The target is an archease domain-containing protein, or possibly one domain of it. Its site spans several strands, nearby loops and part of a helix, and mixes hydrophobic side chains with many charged ones.

The target's sequence is: MKKYEIVDGITSDVMFRAYGKTFEELIENSGEAMFSIVCDMEKVEDKEVLIVDVEGEDEKDLIHTWLSKLLTVIDTENMFFSKFKVLELDTDGEFRARVECHGEDVRSELILTIAKAVTYYKYSVERMKEPEEGWVATVVLDI

We start from a helical minibinder of 73 residues: MTPEERFQAILALGRTDPRAFRKALRRLLADILDAEGADYEAYLSILERLAPELYGRYPEEFDAHFFAVRAAQ

Modelled complex:
Amino acid sequence: MKKYEIVDGITSDVMFRAYGKTFEELIENSGEAMFSIVCDMEKVEDKEVLIVDVEGEDEKDLIHTWLSKLLTVIDTENMFFSKFKVLELDTDGEFRARVECHGEDVRSELILTIAKAVTYYKYSVERMKEPEEGWVATVVLDI
Amino acid sequence: MTPEERFQAILALGRTDPRAFRKALRRLLADILDAEGADYEAYLSILERLAPELYGRYPEEFDAHFFAVRAAQ
């Protein structure tokens, strides 16, 4: 009998798109999109509020840093979030956001997908003009 | 738990257990943001009374929490 074998051919990533009429809404909706993949977000209760500050070099970098910070927060704070509210956004000269993140401690029944990283594979953040003005982020998570 | 008991419990945590203190503040902020009337005043009073005792240890936490409270007004 052999001791083991390496099994090929299982993809380990998930792609989502998030939209916003404003960049603040893009920040908020991208957080919701990611947490809808990692947990049963409809069951996450609004028991705790964590204030998260992020910085980036431009709009595209700010979204990636935001989502990556949220994955780190899961590991360090043992929290899932279901609602996000941008309290402050600076995109004039500096790129900074302060976000109010609402949720609770991880409970095993909430866990769906473990996301290892927010990748740069096919990553984009773009302005839209049609069907209306706004923003779209395309994000691939390594799961 | 009464508001005074809650204040004293969080104050004690702030002096002895920073991780538990930060978590108690997160729960307090959730309560402030959800409350109205007398409950709002009671929860906010706890935060306001904690600050003079503990600001030196947790300045960023208090600044962020008061920022969020002000933004909700």
């Amino acid at each position: 009998m052999k001791k083991y074998e390496i099994v090929d051919g299982i993809t380990s990533d998930v792609m989502f798109r998030a939209y916003g009429k404003t960049f603040e809404e893009l920040i908020e909706n991208s957080g919701e999109a990611m947490f809808s993949i990692v947990c049963d977000m409809e069951k996450v209760e609004d028991k705790e509020v964590l204030i998260v500050d992020v910085e980036g070099e431009d709009e595209k970098d700010l979204i990636h840093t935001w989502l990556s910070k949220l994955l780190t927060v899961i590991d360090t704070e043992n929290m899932f979030f279901s609602k996000f509210k941008v309290l402050e956004l600076d995109t004039d000269g500096e790129f900074r956001a302060r976000v109010e993140c609402h949720g609770e401690d991880v409970r095993s029944e909430l866990i769906l997908t473990i996301a290892k990283a927010v990748t740069y594979y096919k990553y984009s953040v773009e302005r839209m003009k049609e069907p209306e003005e706004g923003w779209v982020a395309t994000v691939v998570l390594d799961i | 738990m009464t508001p005074e008991e809650r204040f004293q419990a969080i104050l004690a945590l702030g002096r002895t257990d920073p991780r538990a203190f930060r978590k108690a503040l997160r729960r307090l902020l959730a309560d402030i943001l959800d409350a109205e009337g007398a409950d709002y005043e009671a929860y906010l009073s706890i935060l306001e009374r904690l600050a003079p005792e503990l600001y030196g240890r947790y300045p960023e936490e208090f600044d962020a929490h008061f920022f969020a409270v002000r933004a909700a007004q």

Every structure and outcome here is computed, with no affinity measured.

The binder's second helix lies along the target's stretch from Glu48 to Ile51, while its fourth helix reaches the target's Ile51, Leu87, Glu88 and Arg98. Each mutant is made from the best design so far and compared with it, and the substitutions are always in the binder.

We begin with Ala30 to Asn and Ala64 to Asp. These alanines rest against the target's Glu48 and Ile51, respectively. The predicted verdict is strongly detrimental. No reliable complex emerges. Burying a charge against isoleucine could be costly, as could crowding the glutamate, but we cannot separate the two.

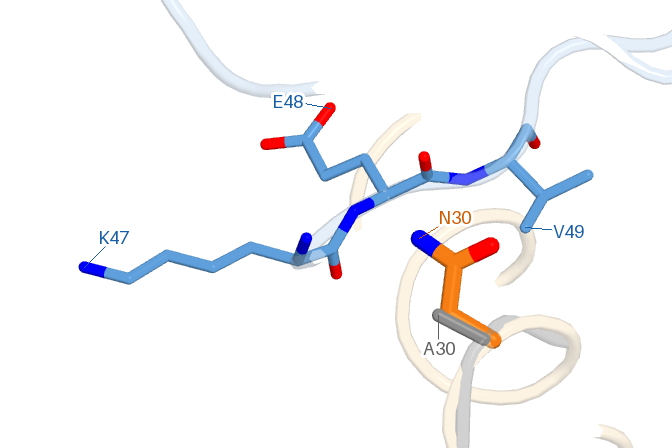
Ala30 to Asn, overlaid on the earlier pose near the target's Lys47, Glu48 and Val49, with the old side chain gray, the new one orange and target residues blue. Throughout, dashed lines are the polar contacts of just the one model drawn; a bond that most other predictions lack is treated as absent in the text.

Next comes Phe67 to Thr, replacing a ring that lies against the target's Leu87, Glu88 and Arg98. Introducing threonine sharply lowers the predicted affinity. The binder's placement becomes uncertain, perhaps because this short, branched side chain cannot cover the same surface.

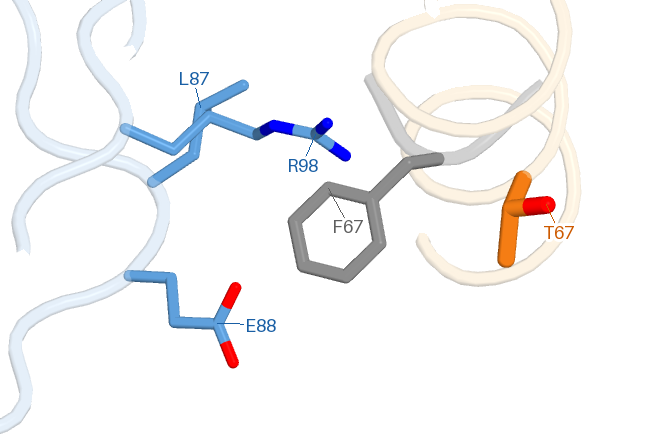
Phe67 to Thr, overlaid on the earlier pose beside the target's Leu87, Glu88 and Arg98.

Now take Leu29 to Glu. The leucine nestles against the target's Val49 and Ile51. Here the computed binding verdict is highly unfavorable. There is no dependable pose, and the likely reason is that a carboxylate gives up water here and finds only hydrocarbon in return.

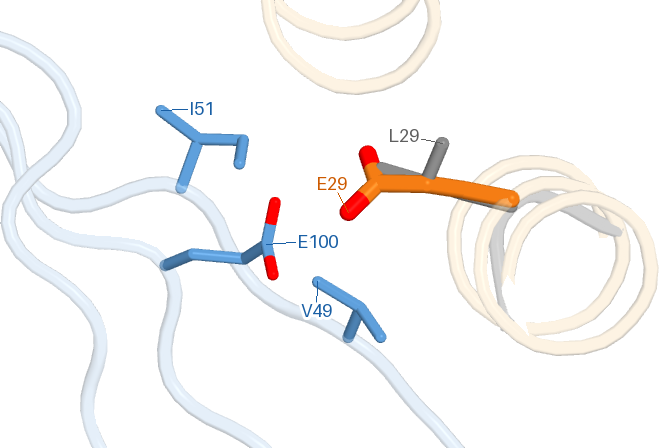
Leu29 to Glu, overlaid on the earlier pose near the target's Val49, Ile51 and Glu100.

Another mutant pairs Leu29 to Gln with Ala30 to Tyr, changing the residues that meet the target's Val49, Ile51 and Glu48. Its predicted affinity falls steeply. Again the complex is unresolved. Glutamine is uncharged but still polar, and tyrosine is bulky, so either might disturb the fit.

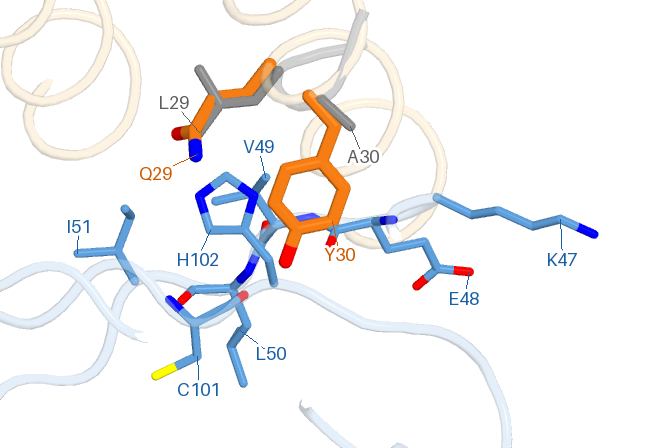
Leu29 to Gln and Ala30 to Tyr, overlaid on the earlier pose along the target's Lys47 to Ile51.

What about Ala30 to Arg, where the alanine touches the target's Glu48? The prediction is that this substitution is detrimental. The arginine spreads along the target's Asp46 through Val49, forming a salt bridge with Asp46 and a hydrogen bond to its backbone. These contacts look attractive and don't explain the loss, though a small residue may let the helix sit more comfortably.

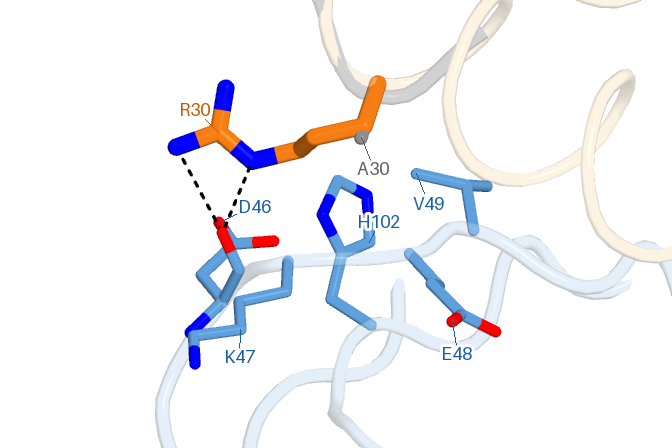
Ala30 to Arg beside the target's Asp46, Lys47, Glu48 and Val49.

Still working from the starting design, we try Phe67 to His, at the ring that covers the target's Leu87, Glu88 and Arg98. Introducing histidine raises the predicted affinity. It stays against Glu88 and hydrogen-bonds to Arg98, although the binder's Leu33 loses touch with the target's Val49. A flat ring with polar atoms probably suits this charged patch. His67 joins the best design so far.

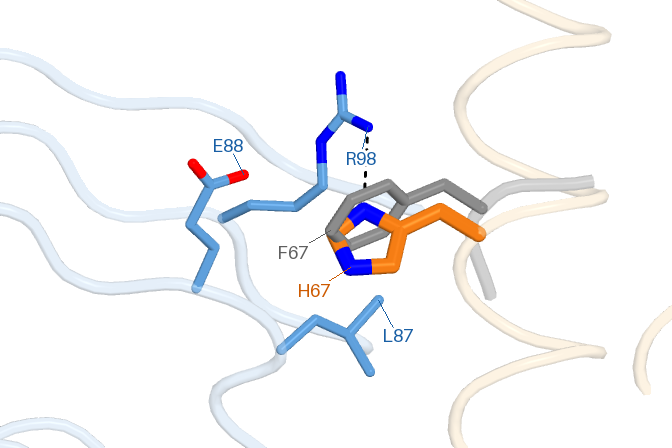
Phe67 to His with the target's Leu87, Glu88 and Arg98.

We turn to Arg27 to His. The arginine leans on the target's Glu48 and forms salt bridges with it and Asp105. For this mutant, the modelled verdict is strongly unfavorable. No convincing pose remains. Histidine is shorter and mostly neutral, so it plausibly gives up those salt bridges without compensation in this design.

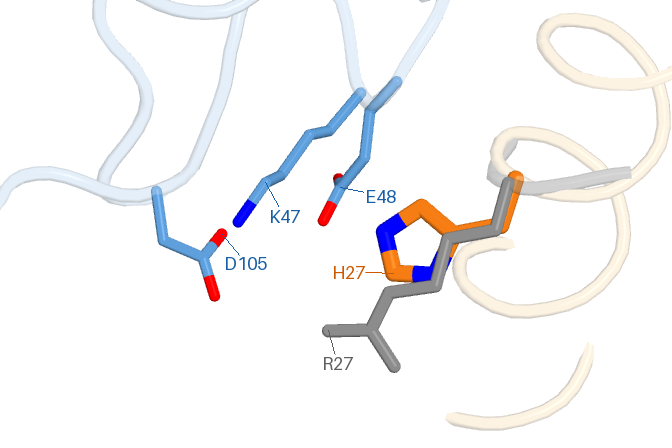
Arg27 to His, overlaid on the earlier pose near the target's Lys47, Glu48 and Asp105.

Then comes His67 to Val, replacing the residue that touches the target's Glu88 and hydrogen-bonds to Arg98. The mutant's expected affinity drops a long way. Valine contacts the target's Leu87 and Glu88 but loses Arg98. Together with threonine, this suggests that short, branched side chains lack the reach needed here.

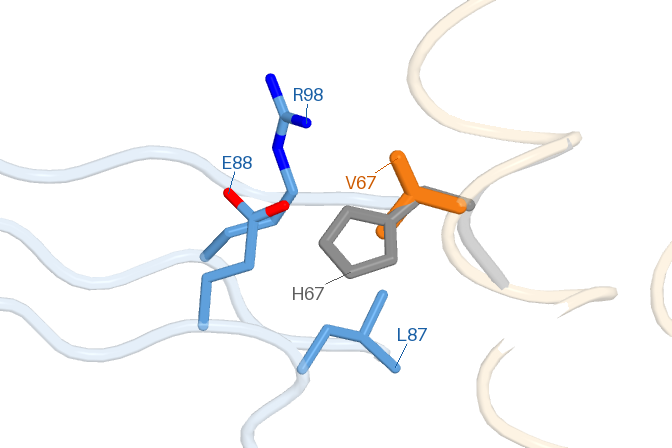
His67 to Val with the target's Leu87, Glu88 and Arg98.

Now we combine Arg27 to His with Asp34 to Arg. Arg27 has its salt bridges to the target's Glu48 and Asp105, while Asp34 has no lasting contact. The computed verdict is beneficial. His27 rests on Glu48 and hydrogen-bonds to the backbone of the target's Lys47, and Arg34 bonds to the backbone of its Asp46. Elsewhere, the binder's Arg26 meets Glu48, its Leu33 regains Val49, and its Asp63 forms a salt bridge with Arg98.

Since His27 alone was predicted to hurt, Arg34 makes the difference between those two mutants. It may anchor the helix so that histidine can reach the loop, and removing a negative charge near an acidic loop could also help. Both substitutions are carried forward.

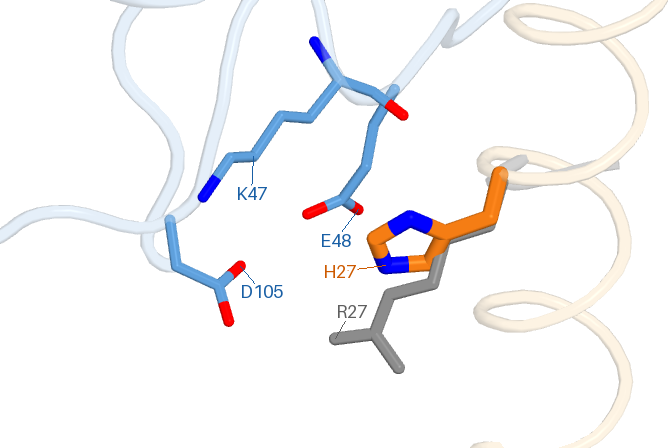
Arg27 to His beside the target's Lys47, Glu48 and Asp105.

The next mutant carries His27 to Trp and Leu33 to Tyr. The histidine engages the target's Lys47 and Glu48, and the leucine contacts its Val49 and Glu100. Introducing this pair greatly lowers the predicted affinity. The binder has no trustworthy placement. Either larger ring might crowd the interface.

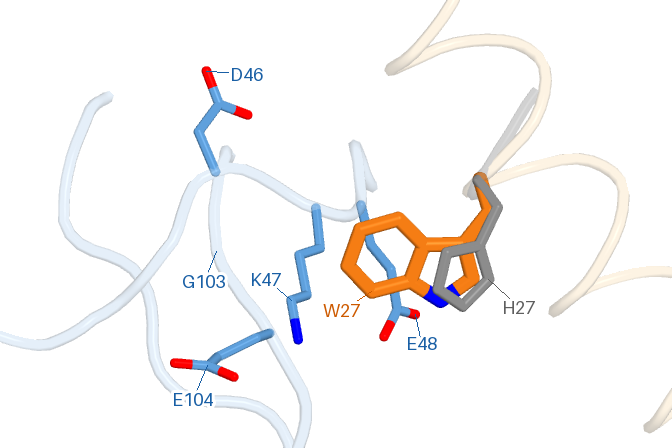
His27 to Trp, overlaid on the earlier pose near the target's Asp46, Lys47 and Glu48.

Over in the third helix we have Pro52 to Ala, at a residue with no persistent target contact. Looking at this substitution, the predicted verdict is favorable. Alanine makes no such contact either, and the binder's Leu33, Asp63 and His67 lose their hold on the target's Val49, Arg98 and Leu87, respectively. The contacts don't account for the gain, although alanine may make a steadier helix. Ala52 stays in the best design so far.

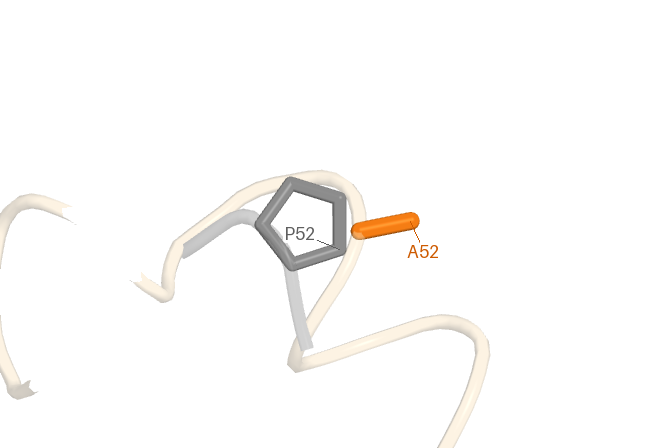
Pro52 to Ala, with no target residue near enough to draw.

Consider Ala71 to Pro, in the fourth helix, where the alanine only grazes the target's Lys85 and Leu87. This mutant's modelled affinity decreases sharply. Proline makes no regular target contact, though the binder's Leu33 returns to the target's Val49. Lacking a backbone amide hydrogen, proline may distort the end of the helix that carries His67.

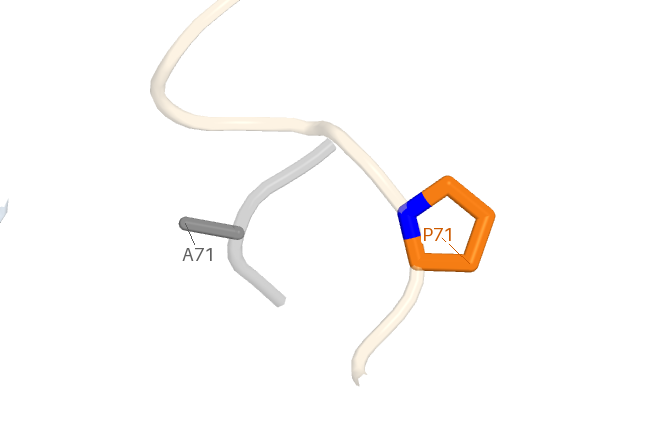
Ala71 to Pro, with the earlier binder overlaid on the new pose and no target residue near enough to draw.

Now we pair Ser45 to Arg with His67 to Gln. The serine has no stable target contact, while the histidine lies against the target's Glu88 and Arg98 and hydrogen-bonds to the latter. The pair is predicted to be detrimental. Arg45 finds no steady partner, and Gln67 hydrogen-bonds to both target residues but loses the packing. The ring may matter as well as the bond, though Arg45 could share the blame.

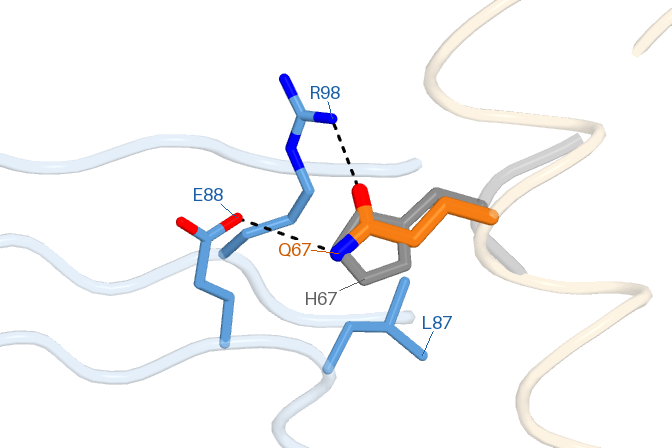
His67 to Gln with the target's Leu87, Glu88 and Arg98.

Next are Leu29 to Phe and Leu33 to His. Leu29 sits against the target's Val49 and Ile51, while Leu33 now just brushes its Val49, Glu100 and His102. Introducing both cuts the expected affinity severely. The pose becomes unreliable. Phenylalanine is still hydrophobic, so shape may matter at 29, but the histidine could equally be responsible.

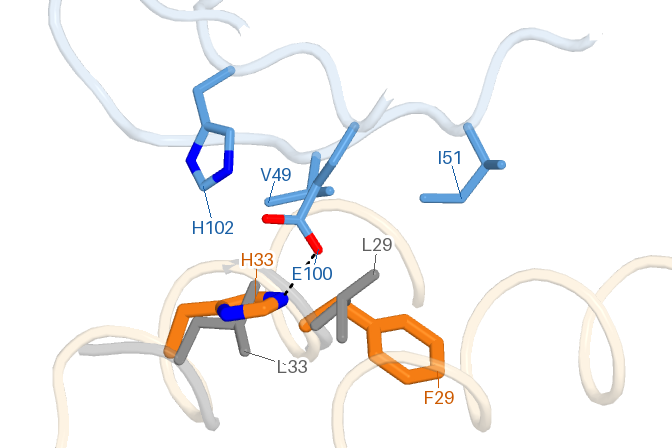
Leu29 to Phe and Leu33 to His near the target's Val49, Ile51, Glu100 and His102.

Then we take Ala30 to Asp with Ala68 to Trp. The first alanine touches the target's Lys47 and Glu48, and the second its Glu100. The computed verdict is very unfavorable. No credible complex forms in the model. Aspartate might repel Glu48, or tryptophan might not fit where a methyl group did.

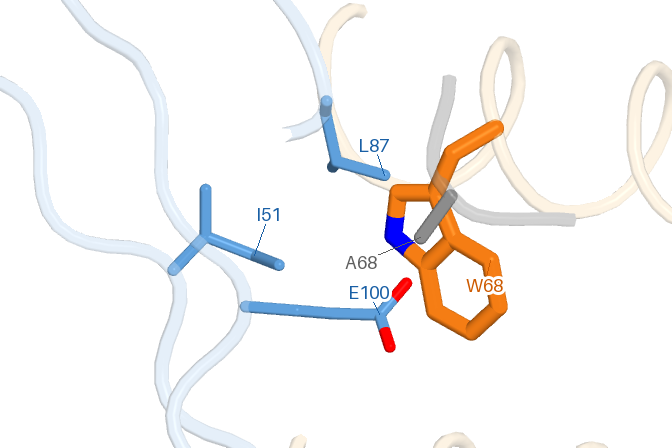
Ala68 to Trp, overlaid on the earlier pose near the target's Ile51, Leu87 and Glu100.

Another mutant combines His27 to Arg with Ala71 to Lys. The histidine holds the target's Lys47 backbone and Glu48, and the alanine skims its Lys85 and Leu87. Predicted affinity decreases steeply. The placement is again uncertain. Lys71 might repel the target's Lys85, or losing the histidine's hydrogen bond might be enough.

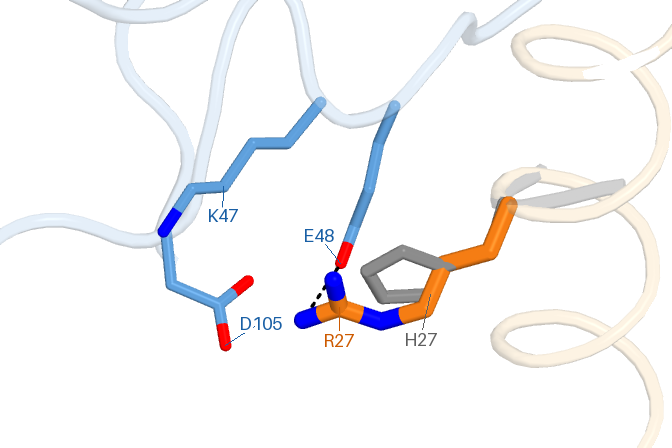
His27 to Arg near the target's Lys47, Glu48 and Asp105.

Now take His27 to Arg by itself, replacing the same contacts with the target's Lys47 and Glu48. The predicted verdict is strongly detrimental. Arginine only skims those residues, without recovering its earlier salt bridges. The binder's Ala30 loses Lys47, while its Arg26 gains a salt bridge to Glu48 and contact with the target's Met79. So this substitution suffices for a large loss, and the preference at 27 seems to depend on context: arginine in the earlier design, histidine once Arg34 and Ala52 are present.

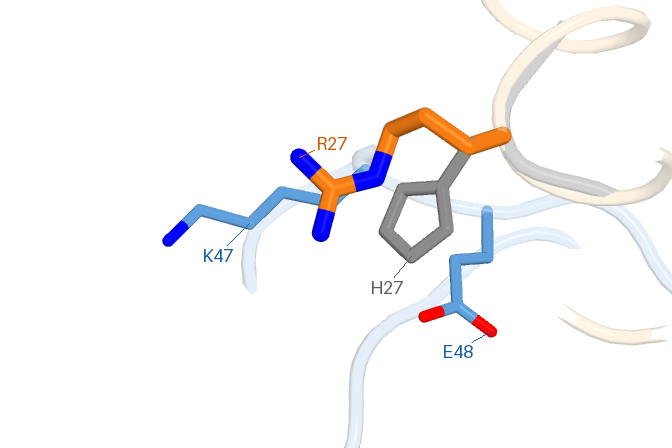
His27 to Arg beside the target's Lys47 and Glu48.

The best design overall therefore carries Arg27 to His, Asp34 to Arg, Pro52 to Ala and Phe67 to His. It is predicted to bind far better than the start, with a confidently modelled interface.

Its sequence is: MTPEERFQAILALGRTDPRAFRKALRHLLADILRAEGADYEAYLSILERLAAELYGRYPEEFDAHFHAVRAAQ

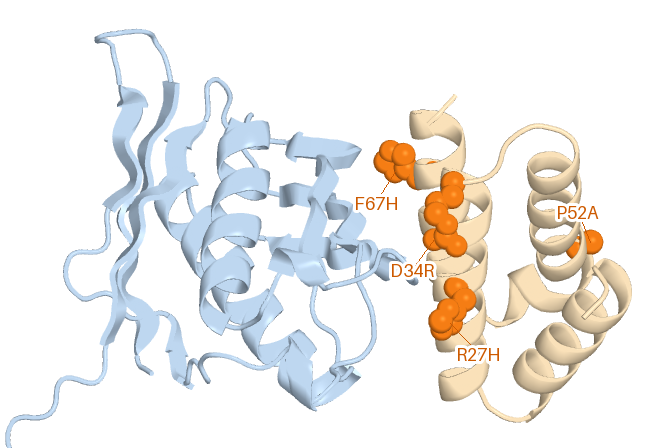
The final complex, with the target pale blue, the binder pale orange and the side chains that differ from the start as orange spheres.

So what does this target want? The predictions favor leucine at binder position 29, against the target's Val49 and Ile51, with alanines at 30, 64 and 68, though the last two were changed only in pairs. They favor His27 and Arg34 together, hydrogen-bonding to the backbone of the target's Lys47 and Asp46. At 67 they favor histidine, a polar ring that packs against the target's Glu88 and Arg98 and bonds to the arginine. Away from the interface, they prefer alanine to proline at 52.

The binder's Arg19, Lys23 and Arg26 also carry the modelled interface, though none was varied. Arg19 bonds to the backbone of the target's Thr76, and Lys23 pairs with its Glu48 and Asp105. Arg26 pairs with its Glu77 and makes a backbone hydrogen bond to Val49.

The predictions argue against a negative charge at 29, larger residues at 30, short branched ones at 67, proline at 71, and changing 27 without considering 34. They also caution against judging a design by its contacts alone, since an added salt bridge can accompany a predicted loss.